Interviewer: The starting design is an antibody Fv against a DUF2007 domain-containing protein from Acidaminobacter sp., with residues numbered sequentially along each chain.

Target: MYKIPMNNPFEADLFASMLEAEGIPYTVVDHSSLVFDGLFQMTMGWGHVEVPEEFRDAAEVLRKNFDDYVKNRAESGV

Starting design: VH: EVQLVESGGGLVQPGGSLRLSCAASGYTFTSYDIHWVRQAPGKGLEWIGGILPQLSVSIFSPKFKGRFTISADTSKNTAYLQMNSLRAEDTAVYYCARDQDYFIFAYWGQGTLVTVSS VL: DIQMTQSPSSLSASVGDRVTITCRASSSDVYSSVHWYQQKPGKAPKLLIYSDSNLQSGVPSRFSGSRSGTDFTLTISSLQPEDFATYYCQQTGSSPTYVTFGQGTKVEIK

Predicted structure:
Amino acid sequence: MYKIPMNNPFEADLFASMLEAEGIPYTVVDHSSLVFDGLFQMTMGWGHVEVPEEFRDAAEVLRKNFDDYVKNRAESGV
Amino acid sequence: EVQLVESGGGLVQPGGSLRLSCAASGYTFTSYDIHWVRQAPGKGLEWIGGILPQLSVSIFSPKFKGRFTISADTSKNTAYLQMNSLRAEDTAVYYCARDQDYFIFAYWGQGTLVTVSS
Amino acid sequence: DIQMTQSPSSLSASVGDRVTITCRASSSDVYSSVHWYQQKPGKAPKLLIYSDSNLQSGVPSRFSGSRSGTDFTLTISSLQPEDFATYYCQQTGSSPTYVTFGQGTKVEIK
Repeated sequence: MYKIPMNNPFEADLFASMLEAEGIPYTVVDHSSLVFDGLFQMTMGWGHVEVPEEFRDAAEVLRKNFDDYVKNRAESGV
Repeated sequence: EVQLVESGGGLVQPGGSLRLSCAASGYTFTSYDIHWVRQAPGKGLEWIGGILPQLSVSIFSPKFKGRFTISADTSKNTAYLQMNSLRAEDTAVYYCARDQDYFIFAYWGQGTLVTVSS
Repeated sequence: DIQMTQSPSSLSASVGDRVTITCRASSSDVYSSVHWYQQKPGKAPKLLIYSDSNLQSGVPSRFSGSRSGTDFTLTISSLQPEDFATYYCQQTGSSPTYVTFGQGTKVEIK
């Protein structure tokens, strides 16, 4: 399984929606269900999305688009 | 000036379908996400979902996934809410709102009324 | 799912009164924040406060927001005639429901 780190649950669900739209199988693995521990989340990361290795290249294309989206949000502000 | 204008509301029978439009102007359409929020008469606000044009994906409250779909036509600066299998409890004013940053809805349309009745 | 319990459901107050509206979230989340909206009859909601305590541009400074744990508060320091409206809190939560509104607080003048 190829693992793609995620910063928070919103980004994970959004990226999963992109994978689903392309028919790429995936599993969302988060650390929020382990002990609802904010310190744990900050030191270990929120979690990751896993895809089969045969989909690694396709998932990386989507990851690049996803990263551009996240960057644009950080620069836009409110 | 940022503007959002909903249209397409009206009277529809139970089991019917309806497509609402949200025409956006005054900003670069693909730079911000559009969400749909509804309000039944005399009731509170309820989030339906949103469209993220840059990523070509939509997200939904679990309550509406499967019955409603959200899409956009970037050449027309317009988002759409397709509603299927409508029920009486879907009677509401439907708003579109521009998401400024992670679900901060600073710009709203005027709303369009959908009435589901025999 | 995070539920937002807003209280009171309605209140009556006089011009000049301090008004406090509270939303309580069913759980705490380090990624969540609360926004506050004002809605007048026949109009779309208007954003007042975002991310717990930030005043939206063009909103009078008599409006303020604060957070203590899972309790979120909107305060109007001196109620004005134009503040008759229904107020909604909104939380941004995690999957599966990213946006949850409180049920609203109707503010009426005596």

How does it sit?

Designer: The prediction gives it no reliable placement on the target. All structures and binding outcomes here are computed, with nothing measured experimentally.

Interviewer: Take heavy Y102I with light Y98W, in CDR-H3 and CDR-L3, where neither tyrosine has a known partner. Would they tighten or loosen the grip?

Designer: Neither, the prediction suggests. One ring disappears and the other grows, but the binder stays unsettled.

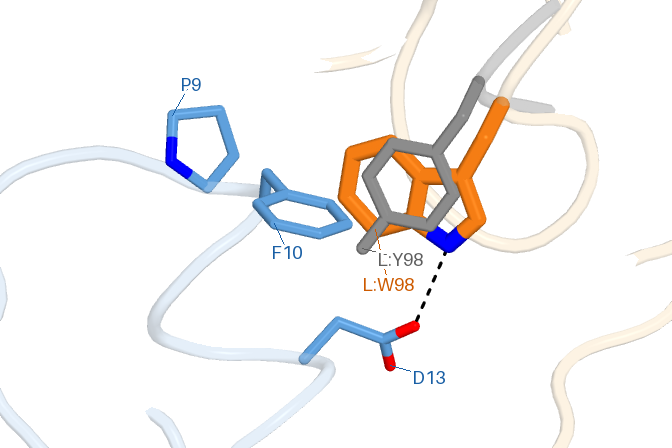
Light Y98W near target Pro9, Phe10 and Asp13, with the old side chain gray, the new one orange and the target's residues blue. The close-ups each come from a single predicted structure, whose polar contacts are dashed; some don't hold up in repeat predictions, and the text doesn't count them.

Interviewer: Weaker or stronger with heavy Y102F alone?

Designer: Neither, as modelled. Removing just the hydroxyl leaves the placement uncertain.

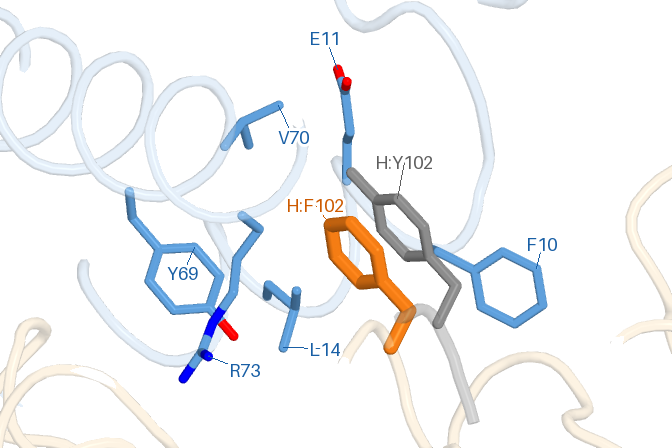
Heavy Y102F with target Phe10, Glu11, Leu14, Tyr69, Val70 and Arg73.

Interviewer: Which way does affinity move with heavy V57E/I104Y, replacing hydrophobic residues of unknown contacts in CDR-H2 and CDR-H3?

Designer: Downward, in the prediction. The added charge or the added bulk could be responsible, and there is no dependable pose to consult.

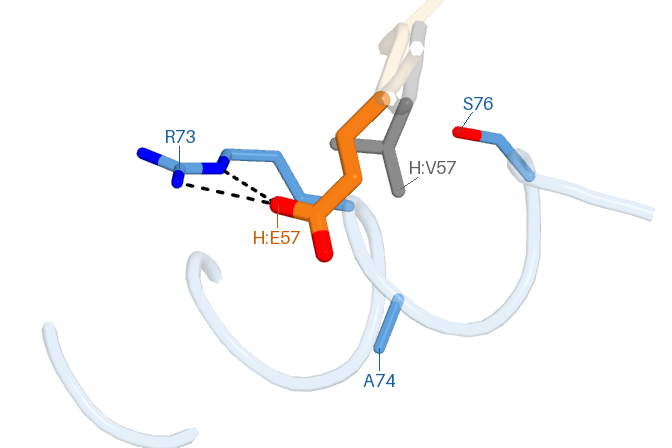
Heavy V57E with target Arg73, Ala74 and Ser76, the old binder laid onto the new pose.

Interviewer: Does the binder attach better after heavy I59V/F103W, in the same two loops and again without established partners?

Designer: No, it is predicted to attach less well. One side chain shrinks and one grows, and I can't separate their effects.

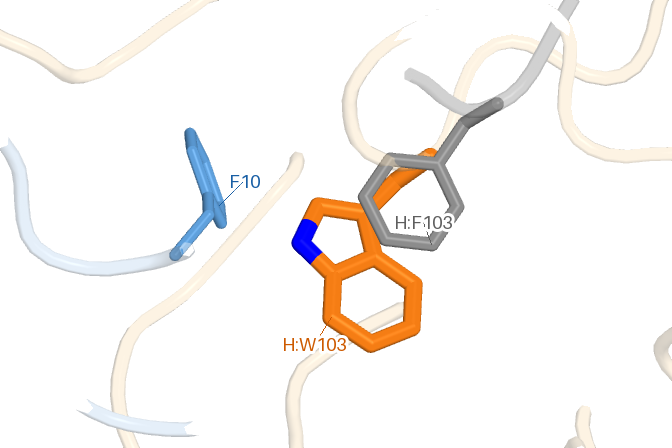
Heavy F103W beside target Phe10.

Interviewer: Heavy Gln54, in CDR-H2, has no defined contacts either. Would Q54Y tighten or loosen the grip?

Designer: Likely neither. The aromatic ring brings no predicted gain and no settled pose.

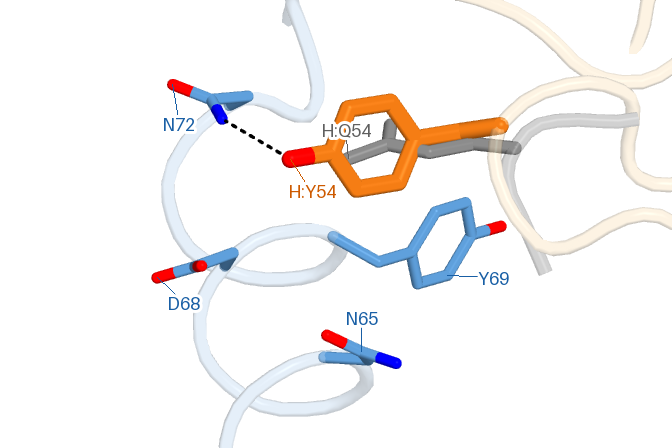
Heavy Q54Y with target Asn65, Asp68, Tyr69 and Asn72.

Interviewer: Weaker or stronger with heavy Q54S/I59N?

Designer: Weaker, as computed. A shorter side chain and a more polar one may offer less surface to bury, but with the binder still unplaced, that is a guess.

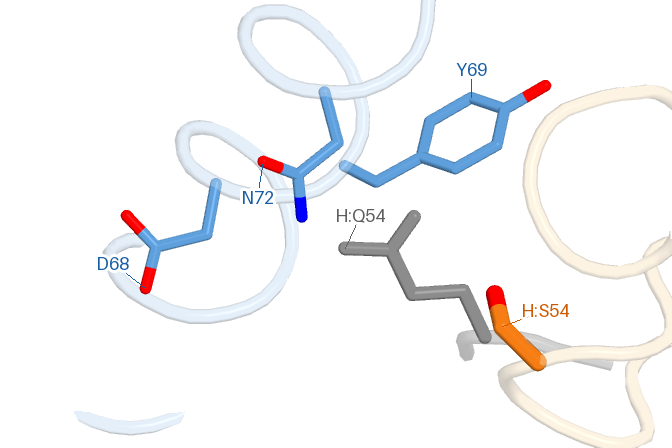
Heavy Q54S with target Asp68, Tyr69 and Asn72.

Interviewer: Where does affinity go with heavy L55V, at the neighbouring unplaced leucine?

Designer: The prediction moves downward. No pose emerges, though valine's shorter reach may matter.

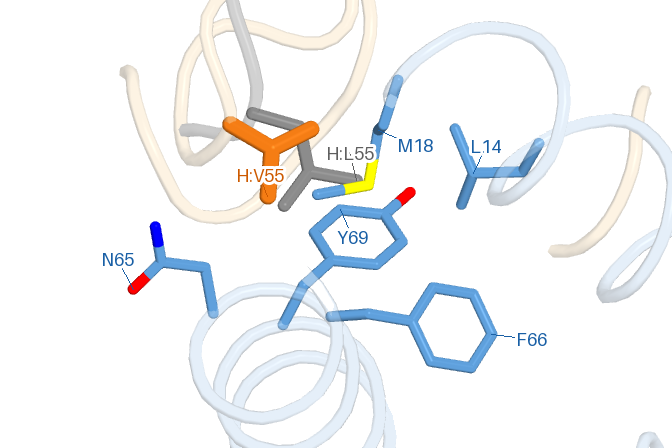
Heavy L55V with target Leu14, Met18, Asn65, Phe66 and Tyr69.

Interviewer: Does it attach better with heavy V57L, lengthening that unplaced CDR-H2 valine?

Designer: Yes, it is predicted to, and a credible pose appears. Heavy Leu57 rests against target Ser17, so the extra reach probably helps it meet that helix. This becomes the parent sequence.

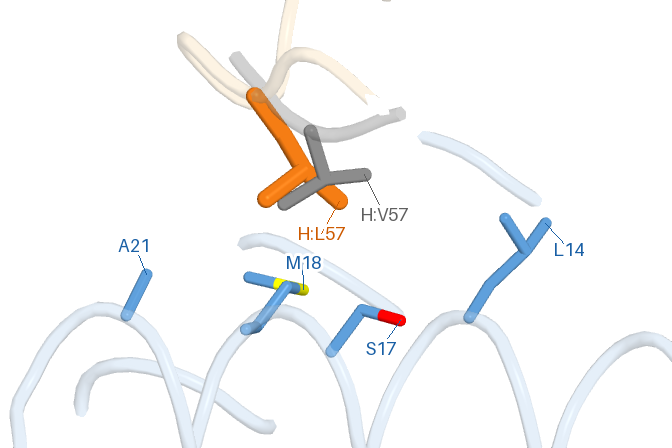
Heavy V57L with target Leu14, Ser17, Met18 and Ala21.

Interviewer: Now heavy Leu55 nestles against target Met18 and Tyr69, and light Tyr98 against target Asp13. Would heavy L55D with light Y98W tighten or loosen the grip?

Designer: Loosen it, the prediction says, and the pose becomes unreliable again. I suspect the cost of putting a charge against a hydrophobic patch, although the tryptophan may contribute.

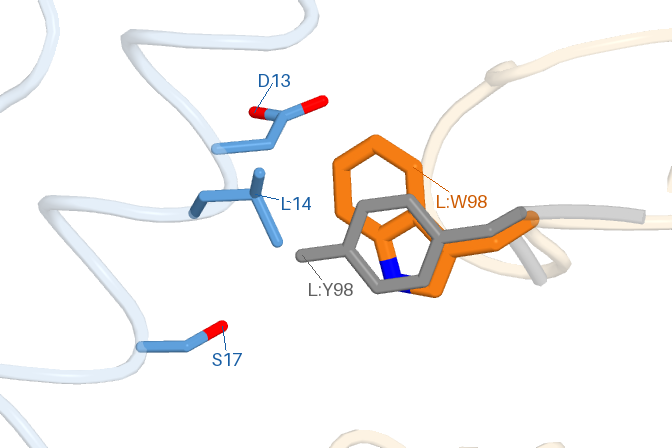
Light Y98W with target Asp13, Leu14 and Ser17, the variant laid onto the earlier design's pose.

Interviewer: Heavy Asp99 forms a salt bridge with target Arg73. Heavy Tyr102 lies against target Phe10 and Glu11, hydrogen-bonding to the latter. Weaker or stronger with heavy D99P/Y102A?

Designer: Far weaker, as modelled, with no trustworthy placement. The pair removes a charge and a ring, and proline constrains the backbone. Any of these could undermine CDR-H3.

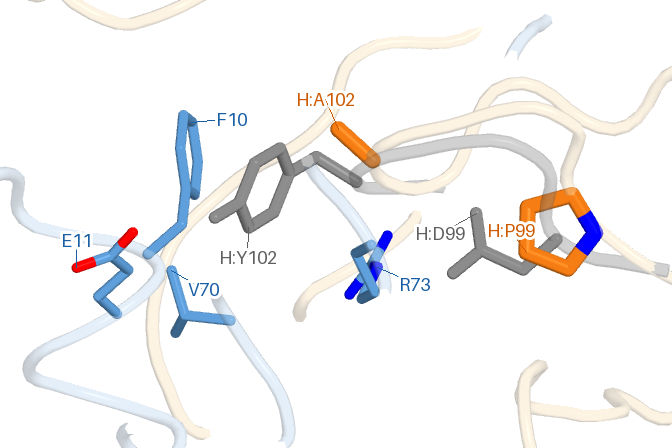
Heavy D99P/Y102A with target Phe10, Glu11, Val70 and Arg73, the variant laid onto the earlier design's pose.

Interviewer: In CDR-H1, heavy Tyr32 touches target Ser76 and hydrogen-bonds to the backbone of Gly77. Which way does affinity move with Y32N?

Designer: Predicted affinity stays put. The asparagine finds no lasting partner, while light Ser94 picks up target Pro9. Either that compensates, or those contacts with the target's tail are worth little.

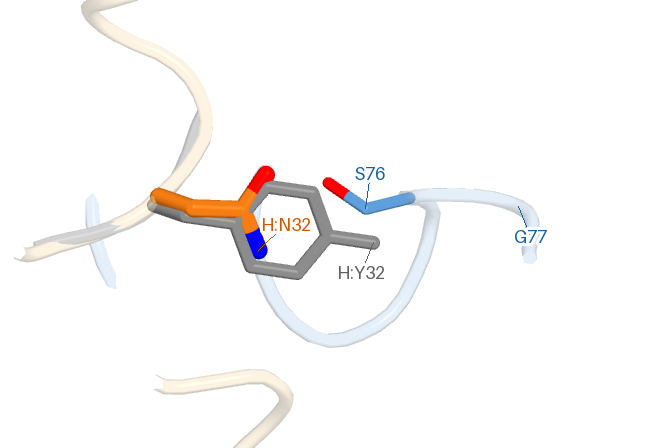
Heavy Y32N with target Ser76 and Gly77.

Interviewer: Heavy Gln100, in CDR-H3, leans on target Val78. Does the binder attach better after Q100K?

Designer: Yes, in the prediction, and the mutation joins the parent sequence. Lysine only grazes target Ser76 and Gly77, so contacts don't explain the gain. Its positive charge may suit this acidic target.

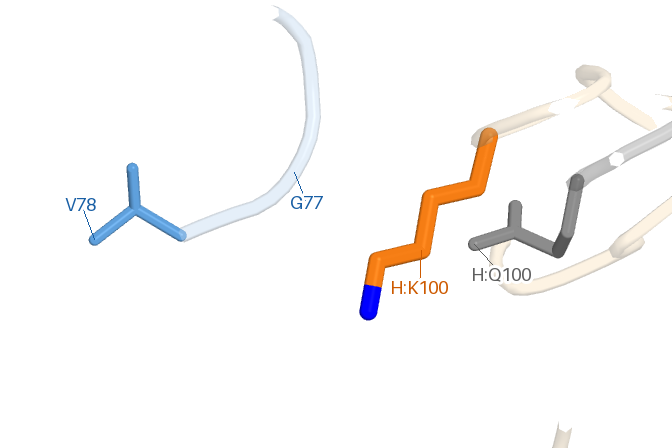
Heavy Q100K with target Gly77 and Val78.

Interviewer: Heavy Asp101 just brushes target Arg73. Light Ser95, in CDR-L3, touches target Asp13 and hydrogen-bonds to it through the backbone. Would heavy D101T with light S95K tighten or loosen the grip?

Designer: Tighten it, as computed, so both are kept. The lysine makes a salt bridge with Asp13, while the threonine still hardly meets Arg73. Heavy Ile59 gains target Leu14 and heavy Tyr102 bonds to Glu11, while heavy Tyr32 and Leu55 lose Ser76 and Leu14 respectively. The bridge is a plausible cause, but both mutations make the binder more positive.

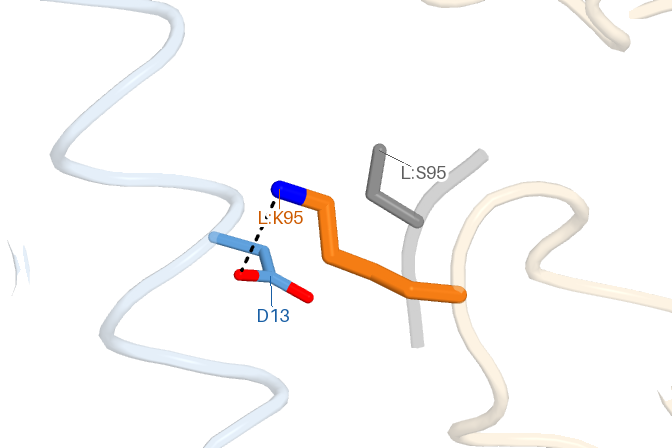
Light S95K beside target Asp13.

Interviewer: Heavy Gln54 rests on target Tyr69, and heavy Arg98, at the base of CDR-H3, skims target Val78. Weaker or stronger with heavy Q54H/R98F?

Designer: Weaker, by prediction. Yet histidine hydrogen-bonds to target Asn65 and touches Asp68 and Tyr69, while phenylalanine meets Val78. Light Lys95 also adds a backbone bond to target Asp13 and a bridge to Glu20. These contacts don't explain the loss. Perhaps the arginine's charge or its support of the loop matters.

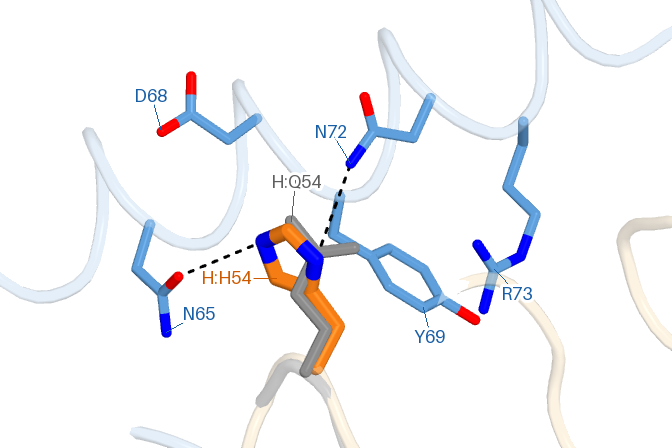
Heavy Q54H with target Asn65, Asp68, Tyr69, Asn72 and Arg73.

Interviewer: Heavy Leu57 now touches target Ser17 and Met18, while light Val99, in CDR-L3, has no steady partner. Where does affinity go with heavy L57F and light V99T?

Designer: Upward, as modelled, and both enter the parent sequence. The ring spans target Leu14, Ser17, Met18 and Ala21. Light Thr99 stays off the target, but light Thr97 now bonds to Asp13 and touches Leu14. Heavy Ile59 loses Leu14, heavy Tyr102 its Glu11 bond, and light Tyr98 its Asp13 contact. Fuller coverage of the helix probably helps, though the threonine might also reshape CDR-L3.

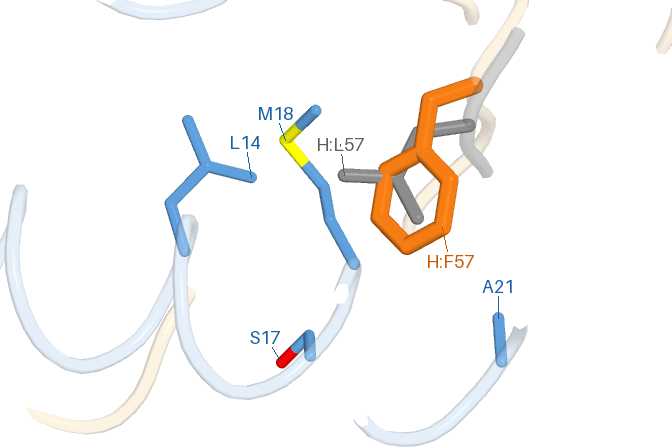
Heavy L57F with target Leu14, Ser17, Met18 and Ala21.

Interviewer: Heavy Ser31, in CDR-H1, has a backbone hydrogen bond to target Arg73. Does the binder attach better after S31D?

Designer: No, the prediction is about as before, so serine stays. Aspartate keeps that bond and adds one to target Asn72, which may merely repay the cost of shedding water.

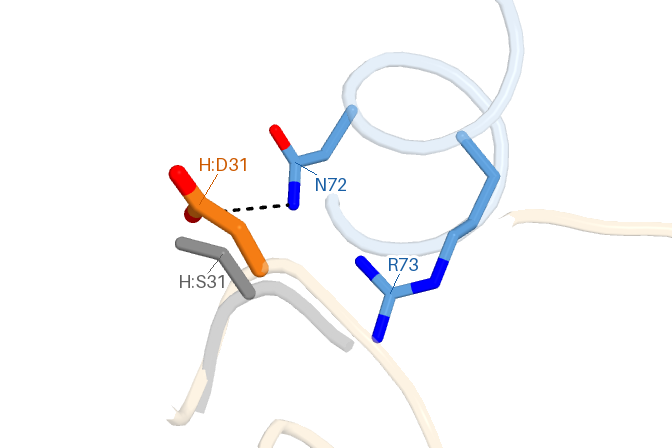
Heavy S31D with target Asn72 and Arg73.

Interviewer: Which design is best overall?

Designer: The one carrying heavy V57F/Q100K/D101T and light S95K/V99T. Its predicted binding is far better than the start's, with moderate confidence in the interface.

Final design: VH: EVQLVESGGGLVQPGGSLRLSCAASGYTFTSYDIHWVRQAPGKGLEWIGGILPQLSFSIFSPKFKGRFTISADTSKNTAYLQMNSLRAEDTAVYYCARDKTYFIFAYWGQGTLVTVSS VL: DIQMTQSPSSLSASVGDRVTITCRASSSDVYSSVHWYQQKPGKAPKLLIYSDSNLQSGVPSRFSGSRSGTDFTLTISSLQPEDFATYYCQQTGSKPTYTTFGQGTKVEIK

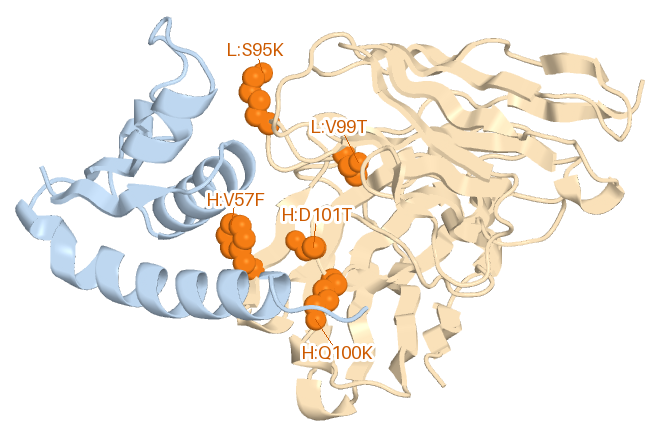
The whole final complex, with the target pale blue, the binder pale orange and side chains that differ from the start as orange spheres.

Interviewer: What does this target want from a binder?

Designer: The predictions favor hydrophobic coverage of its helices by CDR-H2. That means leucines at heavy 52 and 55, together covering target Leu14, Met18, Phe66 and Tyr69, and a large hydrophobic side chain at heavy 57.

Aromatics hold another patch, with heavy Tyr102 and Phe103 on target Phe10, and light Tyr31 on Asn8, Pro9 and Trp46. Polar partners complete the interface: heavy Asp33 pairs with target Arg73, heavy Gln54 bonds to Asn72 and Arg73, and light Thr97 bonds to Asp13. Lysine is favored at heavy 100 and, alongside heavy Thr101, at light 95.

The predictions argue against shortening heavy Leu55. On the evidence of paired mutations only, they also discourage acids at heavy 55 or 57, and replacing heavy Arg98, or Asp99 and Tyr102 together. Extra contacts alone do not guarantee better predicted binding.